# Mutating a minibinder against a phage integrase

The target was a phage integrase family protein from Lachnospiraceae.

Target sequence: MEDEIPLVINYLRENPSLFNYGILFTFQTGLRVGELSALKPSDKHGRIIKVRRIEDKYRNENGKWVITIKEHSKTDAGNRDLILPSSACDTFEEIMKLRQDGEFLFEQNGKRIRGNAFNKHLSRICEKLDIPHRTMHKIRKTYGTTLIDNHVDERFITEQMGHADISTTKKLYYFSNKTRKAKEEQIEQAVYF

Starting binder, 63 residues: MSKAEKESLRARLEILVDLEMEEIAEYLRDNLPGSDSGIDSDDIDAFIAEQAREMKRAVRRLL

Backbone model:
């Protein structure tokens, strides 16, 4: 992924579309694809995006796929205020220009764009660029390793990624001694795409 | 290795564990039958969370 990242990023920027900017936004935020698909325009507040819900996909008793939107509970580590780099704010503004009116940020033909549609679209980009197949989850892993490699505080990375701590779950998130501005600066310096 | 360096390495490994376990959860959602197994999304999430905790405990014992 790392040596091919500039190719994908350049393609996404050079080919504006709702799908391409959704993929770019994932590079910049590390969102789970189900969280991306469930975003609403009202979730963005300045330099944060409120992650409050996720697309849930499971097979029912008849073996058929059921796809719903699940609200993150207040105690779920996935329920978080994700701090954005300035590049993600710019991408969000471009998404707002391209989107159709609707409940969700990402809609096509009056329907929410599902997480699988982002994965299929990314697969087609990889084919066009003649690079190995990539998934939206691998983009999220790239975000996480980028923060690690740029020495972002690990407790803050855990908060950004929506991961539970095994020792003192939600309480440790509240005791981070970093200011909001310091966190913004760490993300800005670490996320170069 | 200093105590601070060990703590940082543990934290980084725990982040990586969580990311890999999420990928396994997605595989299970895509491939497990729904009706006859009695396994739903919440069961998958609970199983994965427990495995992640055990792997992270093992990392802490190692380092």
């Amino acid at each position: 992924m790392e040596d091919e990242i500039p190719l994908v990023i350049n393609y996404l920027r050079e080919n504006p579309s709702l799908f391409n900017y959704g993929i770019l936004f994932t590079f910049q935020t590390g969102l789970r694809v189900g969280e991306l698909s469930a975003l609403k325009p009202s979730d963005k507040h300045g330099r944060i995006i409120k992650v409050r819900r996720i697309e849930d996909k499971y097979r029912n008793e008849n073996g058929k796929w059921v796809i719903t939107i699940k609200e993150h509970s207040k105690t779920d580590a996935g329920n978080r205020d994700l701090i954005l780099p300035s590049s993600a704010c710019d991408t969000f503004e471009e998404i707002m220009k391209l989107r159709q009116d609707g409940e969700f940020l990402f809609e096509q033909n009056g329907k929410r764009i599902r997480g699988n549609a982002f994965n299929k679209h990314l697969s087609r980009i990889c084919e066009k660029l003649d690079i190995p197949h990539r998934t939206m989850h691998k983009i999220r892993k790239t975000y996480g390793t980028t923060l690690i490699d740029n020495h972002v505080d690990e407790r803050f990375i855990t908060e950004q990624m929506g991961h539970a701590d095994i020792s003192t779950t939600k309480k440790l998130y509240y005791f981070s001694n970093k200011t909001r501005k310091a966190k913004e600066e760490q993300i800005e310096q670490a996320v170069y795409f | 290795m200093s105590k601070a360096e060990k703590e940082s390495l543990r934290a980084r490994l725990e982040i990586l564990v969580d990311l890999e376990m999420e990928e396994i959860a997605e595989y299970l959602r895509d491939n497990l039958p729904g009706s006859d197994s009695g396994i739903d999304s919440d069961d998958i999430d609970a199983f994965i969370a427990e495995q992640a905790r055990e792997m992270k405990r093992a990392v802490r014992r190692l380092l």

The binder's first helix lay along the target. Its Arg12, Ile15 and Leu16 packed against target Ile148, and Leu19 against target Lys141 and His163. Binder Glu20, Glu22, Glu23 and Asp30 formed salt bridges with basic target residues. A loop led to the second helix, which reached target Asp56, Lys70 and Ile166.

All structures and effects on binding here were computed, not measured. Each trial was compared with the reference, the best design up to that point.

## Trial 1: Pro33→Tyr

The Pro33→Tyr variant showed far poorer predicted binding. Binder Pro33, near the first helix's end, had only grazed target Arg59. The variant could not be placed reliably, and that faint contact does not explain why.

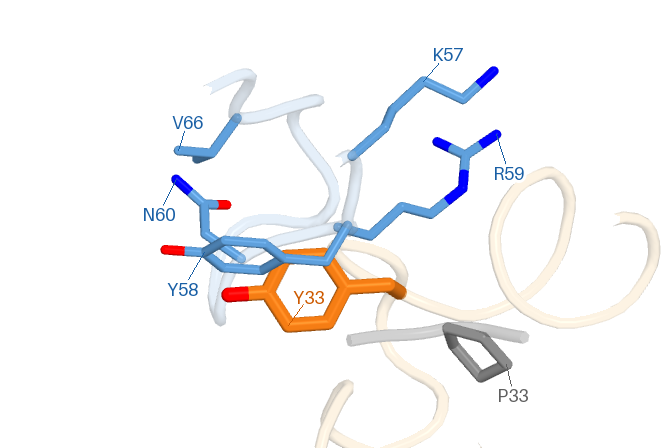
Pro33→Tyr overlaid on the earlier pose near target Lys57 and Arg59, with the old side chain gray, the new orange and target residues blue. Dashes in these pictures mark polar contacts in a single prediction; the text counts only contacts that most of the models share.

## Trial 2: Arg29→Tyr + Leu32→Ala + Lys56→Tyr + Arg60→Ala

These mutations appeared highly unfavorable to modelled binding, leaving no dependable pose. Binder Lys56 and Arg60 had packed against target Ile166, with Lys56 also hydrogen-bonding to target Ala164's backbone. Losing those second-helix contacts may have contributed.

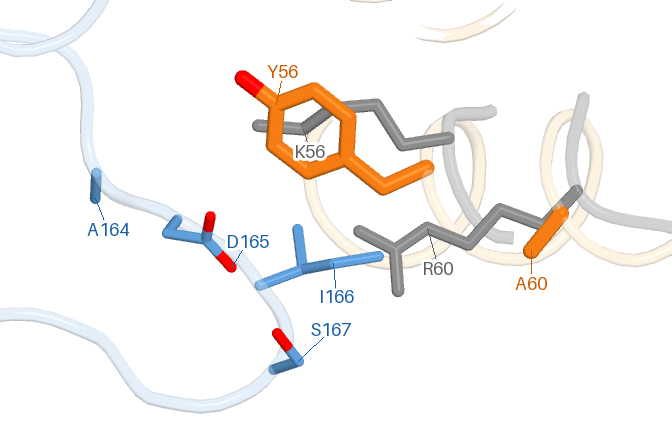
Arg60→Ala and Lys56→Tyr overlaid on the earlier pose near target Ala164 and Ile166.

## Trial 3: Arg10→Gln

The Arg10→Gln variant was predicted to bind more strongly and became the reference. Neither side chain at this first-helix position held a steady target contact, and binder Ser41, Asp42 and Arg53 lost interactions. The contacts do not explain the gain.

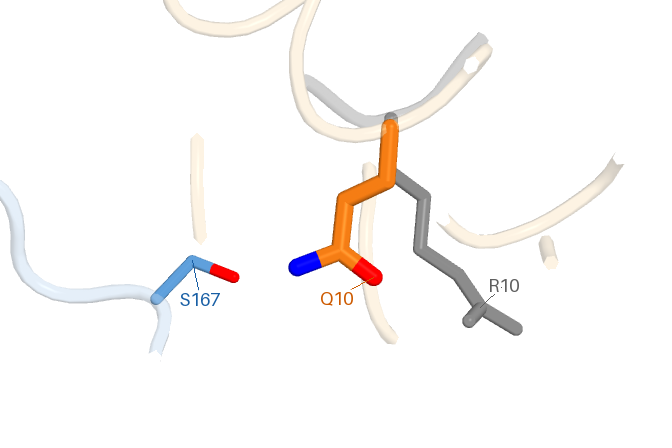
Arg10→Gln with target Ser167.

## Trial 4: Gly38→Asp

Gly38→Asp made the binder less sticky in the prediction. Neither version of this loop residue steadily touched the target, and binder Gly34 even gained a backbone hydrogen bond to target Arg59, so the cause was unclear.

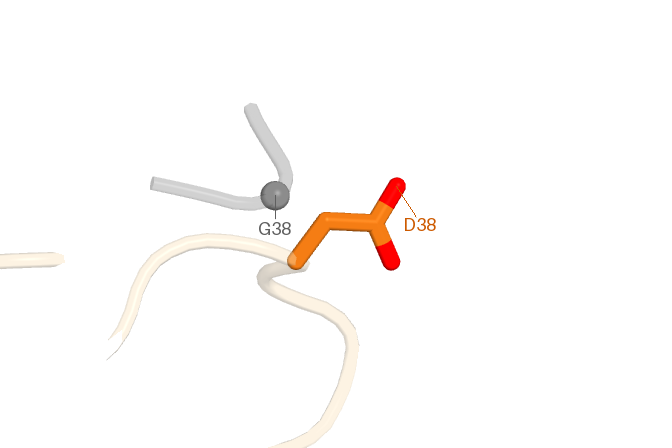
Gly38→Asp, with no target residue close enough to draw.

## Trial 5: Glu7→Lys + Glu26→Pro + Gly34→Glu

This variant showed much poorer computed binding and no trustworthy pose. The replaced residues had made little or no target contact. Proline cannot donate a backbone hydrogen bond, so at position 26 it may have disrupted the binder's first helix.

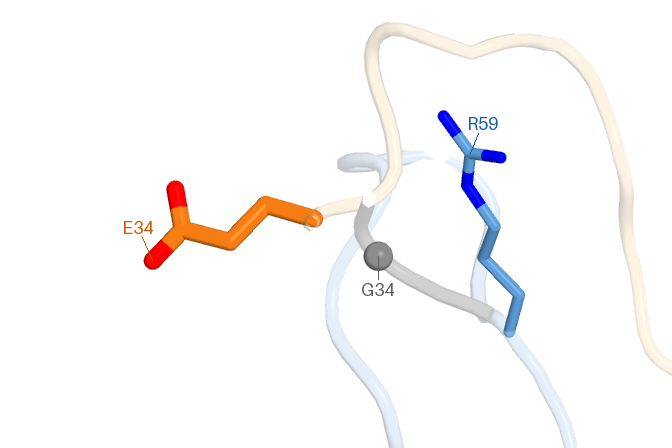
Gly34→Glu near target Arg59.

## Trial 6: Arg12→Leu

Placed in the reference, Arg12→Leu seemed very unfavorable to predicted binding, and the pose became uncertain. Binder Arg12 had packed against target Ile148 and formed a salt bridge with target Glu154. Leucine offers hydrophobic surface but no charge, suggesting that the pairing mattered.

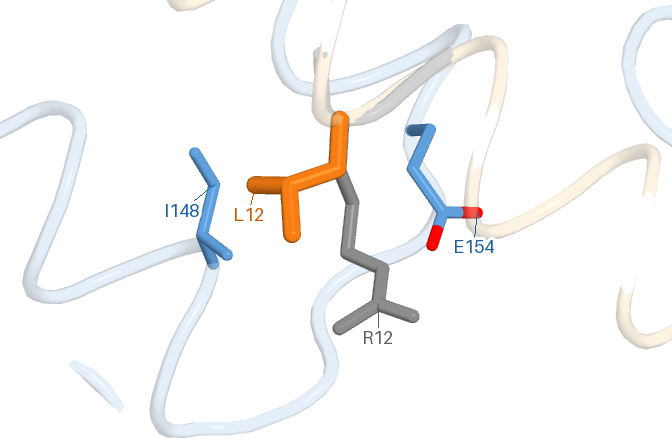
Arg12→Leu overlaid on the earlier pose beside target Ile148 and Glu154.

## Trial 7: Glu7→Asp + Arg29→Tyr + Arg60→Val

This variant was expected to bind far less strongly, with no reliable placement. Binder Arg29 had brushed target Lys57 and Trp65, while Arg60 had packed against target Ile166. Aspartate and valine suit helices poorly, but no mutation was isolated.

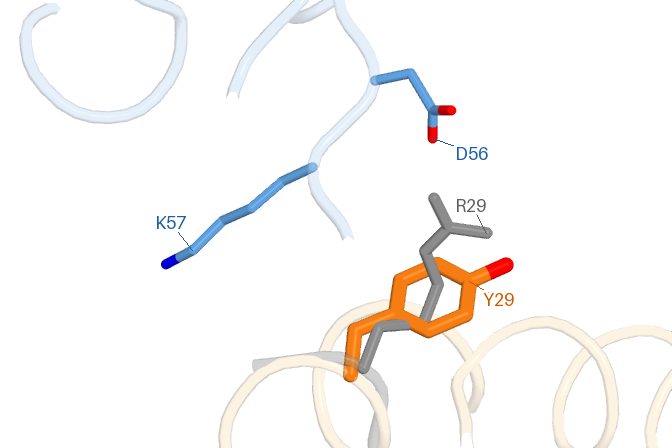
Arg29→Tyr overlaid on the earlier pose near target Asp56 and Lys57.

## Trial 8: Glu22→Leu + Glu23→Tyr + Ser41→Trp

Together, these made the modelled binder far less sticky and its pose uncertain. Binder Glu22 had formed salt bridges with target Arg32 and Arg140, and Glu23 with target Lys138 and Lys141. Neutral replacements probably left this basic patch without key partners.

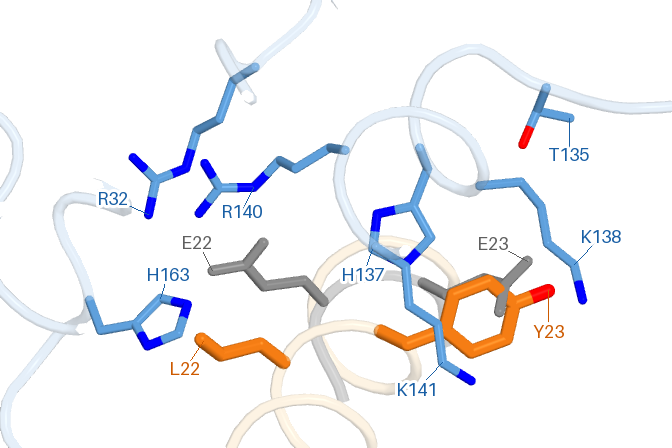
Glu22→Leu and Glu23→Tyr near target Arg32, Lys138, Arg140 and Lys141.

## Trial 9: Ser8→His + Leu19→Thr + Lys56→Trp

The variant showed much poorer predicted binding and no settled pose. Binder Ser8 had hydrogen-bonded to target Glu154, Leu19 had packed against target Lys141 and His163, and Lys56 against target Ile166. Smaller, polar threonine may have fitted Leu19's site poorly.

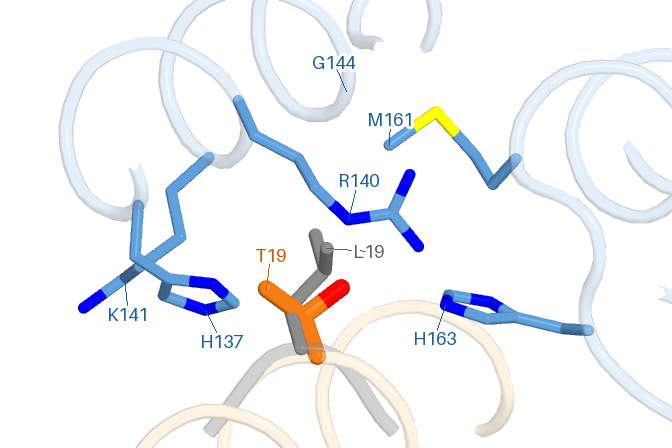
Leu19→Thr overlaid on the earlier pose among target His137, Lys141 and His163.

## Trial 10: Leu19→Tyr + Glu26→Arg + Ser41→Gly

This combination appeared strongly unfavorable to computed binding and gave no dependable placement. Of the replaced binder residues, only Leu19 had made substantial contacts. Its site may demand leucine's shape, although adding arginine near the target's basic patch could also have hurt.

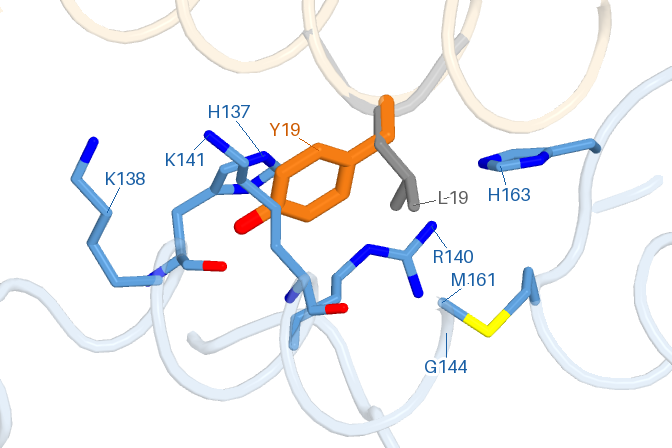
Leu19→Tyr overlaid on the earlier pose among target Lys141, Met161 and His163.

## Trial 11: Ser8→Lys + Arg29→His + Pro33→Glu + Gly34→Trp

The variant was predicted to bind far more weakly, without a reliable pose. It removed the binder Ser8 hydroxyl, which had hydrogen-bonded to target Glu154. The other positions had only skimmed the target's strands, and responsibility could not be assigned.

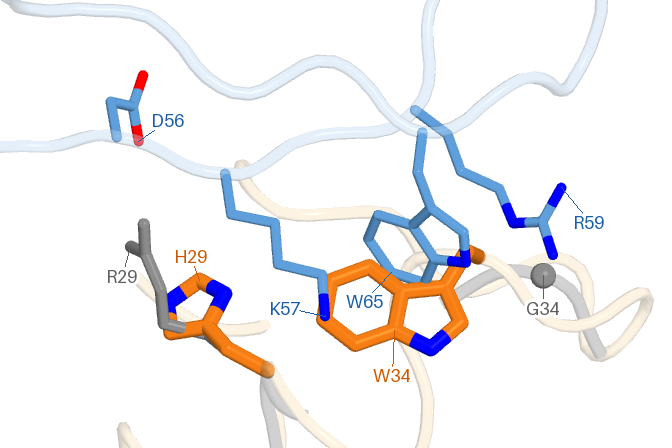
Gly34→Trp and Arg29→His overlaid on the earlier pose near target Lys57, Arg59 and Trp65.

## Trial 12: Arg29→Lys + Pro33→Tyr + Ile39→Val + Asp40→Glu

These mutations made the binder stickier in the prediction, and all four entered the reference. Where proline had grazed target Arg59, binder Tyr33 packed against target Lys57, Trp65 and Ile67, a surface suited to an aromatic ring. Binder Asp30 regained its salt bridge with target Lys57, and Ser35 made backbone hydrogen bonds to target Arg59 and Trp65. Since Pro33→Tyr alone had fared badly in the starting design, any benefit apparently depended on the surrounding sequence.

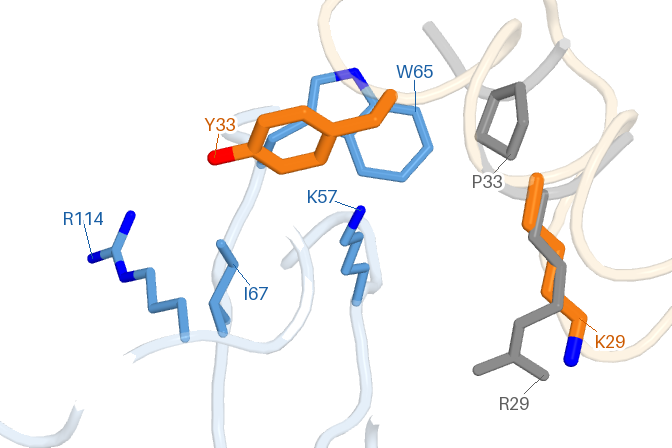
Pro33→Tyr and Arg29→Lys near target Lys57, Trp65 and Ile67, with the old binder overlaid on the new pose.

## Trial 13: Asp18→Gln + Leu32→Val + Asp36→Asn

This variant showed poorer modelled binding. Binder Gln18 kept aspartate's packing against target His163, but Val32 lost leucine's contact with target Trp65. Binder Tyr33 left target Ile67, and Ser35 and Ser37 lost backbone hydrogen bonds. A looser hold on the strands plausibly outweighed new contacts from the second helix.

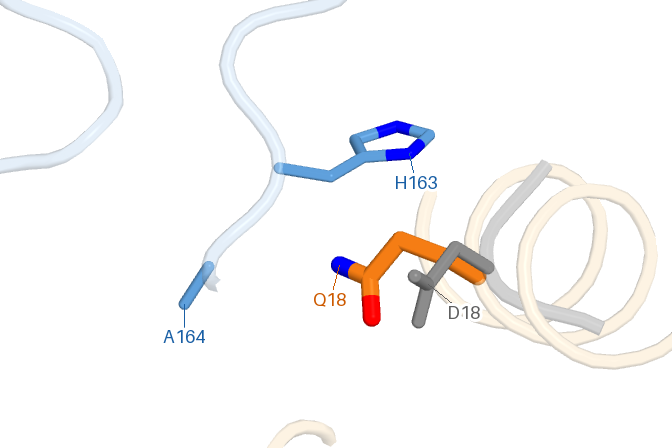
Asp18→Gln beside target His163 and Ala164.

## Trial 14: Leu32→Ala + Tyr33→Phe + Gly34→Asn

These mutations seemed favorable to predicted binding, and all were carried forward. Binder Ala32 still packed against target Trp65, while Phe33, lacking tyrosine's hydroxyl, kept its contacts and added target Val66. Binder Asn34 made no steady contact. Although Ser35 lost its backbone hydrogen bonds, binder Lys29 gained a salt bridge with target Asp56, and Glu40 with target Arg59. The gain belonged to the set.

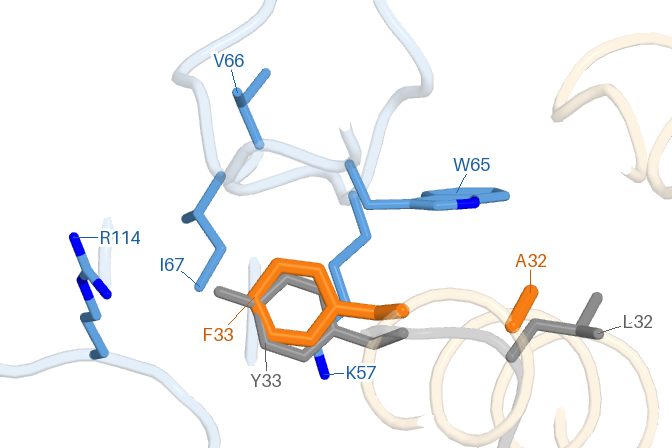
Tyr33→Phe and Leu32→Ala near target Lys57, Trp65, Val66 and Ile67.

## Trial 15: Ser37→Ala + Val39→Ile + Ala52→Ile + Arg60→Lys

This variant was expected to bind less strongly. Binder Ser37 had made backbone hydrogen bonds to target Arg59 and Trp65, whereas alanine only brushed Arg59. The binder's Lys29 and Glu40 salt bridges also disappeared, as did Phe33's contact with target Val66, suggesting a shift around the loop.

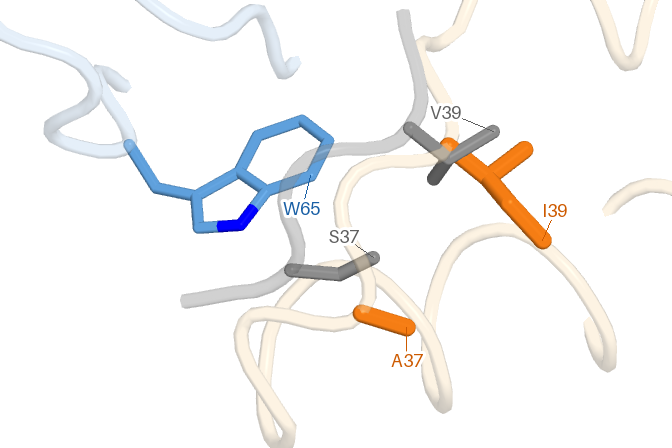
Ser37→Ala and Val39→Ile near target Trp65.

## Trial 16: Gly38→Asp

Gly38→Asp left predicted stickiness about the same, and the reference stood. Both glycine and aspartate merely skimmed target Arg59. The same mutation had been unfavorable in trial 4, so its effect apparently depended on the rest of the binder.

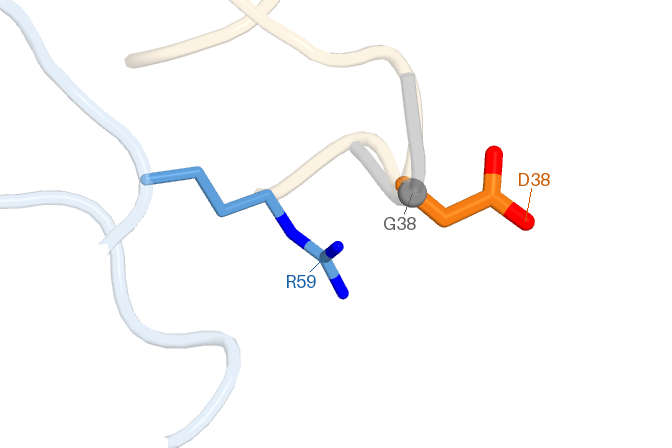
Gly38→Asp near target Arg59.

## Trial 17: Ala11→Asp + Glu22→Thr + Asp36→Leu + Gly38→Gln

The variant showed far poorer computed binding and could not be placed reliably. Binder Ala11 had packed against target Glu154, which might repel aspartate. Threonine also lacked the charge behind binder Glu22's salt bridges with target Arg32 and Arg140. Either could have contributed.

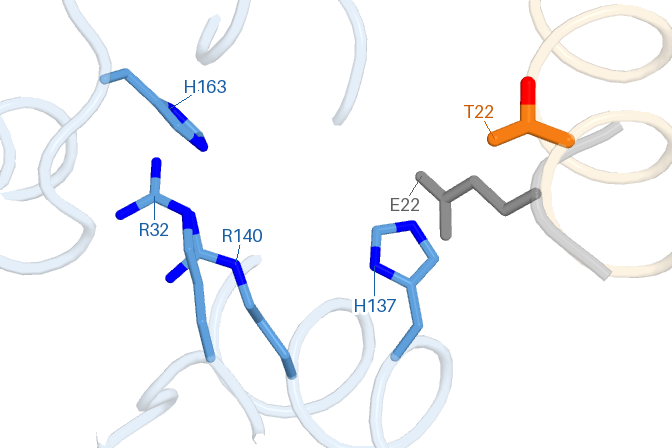
Glu22→Thr near target Arg32, Arg140 and His163.

## The resulting design

The best design came from trial 14, with a confidently modelled interface and far better predicted binding than the start. It carried Arg10→Gln + Arg29→Lys + Leu32→Ala + Pro33→Phe + Gly34→Asn + Ile39→Val + Asp40→Glu.

Its sequence: MSKAEKESLQARLEILVDLEMEEIAEYLKDNAFNSDSGVESDDIDAFIAEQAREMKRAVRRLL

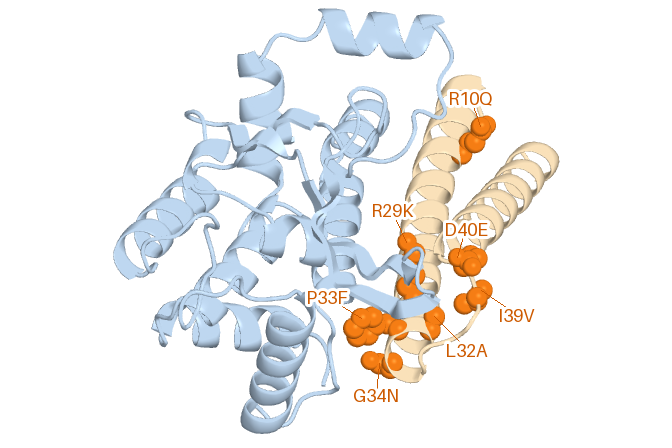
The final complex, with the target pale blue, the binder pale orange and changed side chains as orange spheres.

## What this target wants

The predictions favored an interface carried mainly by the binder's first helix. Ser8, Ala11 and positively charged Arg12 met target Glu154, with hydrophobic Ile15 and Leu16 against target Ile148. Leu19 packed among target Arg140, Lys141, Met161 and His163, while acidic residues at 20, 22 and 23 matched the basic patch.

At the target's strands, the predictions favored binder alanine at 32 and an aromatic ring at 33 against target Trp65, supported by backbone hydrogen bonds from Ser37. Binder Lys29, Asp30 and Glu40 complemented target Asp56, Lys57 and Arg59, respectively. These features emerged in combination and may not transfer singly.

The clearest change to avoid was Arg12→Leu. The predictions also disfavored variants that neutralized binder Glu22 or Glu23, replaced Ser8 or Leu19, or put proline midway along the first helix, though each of those changes came with others.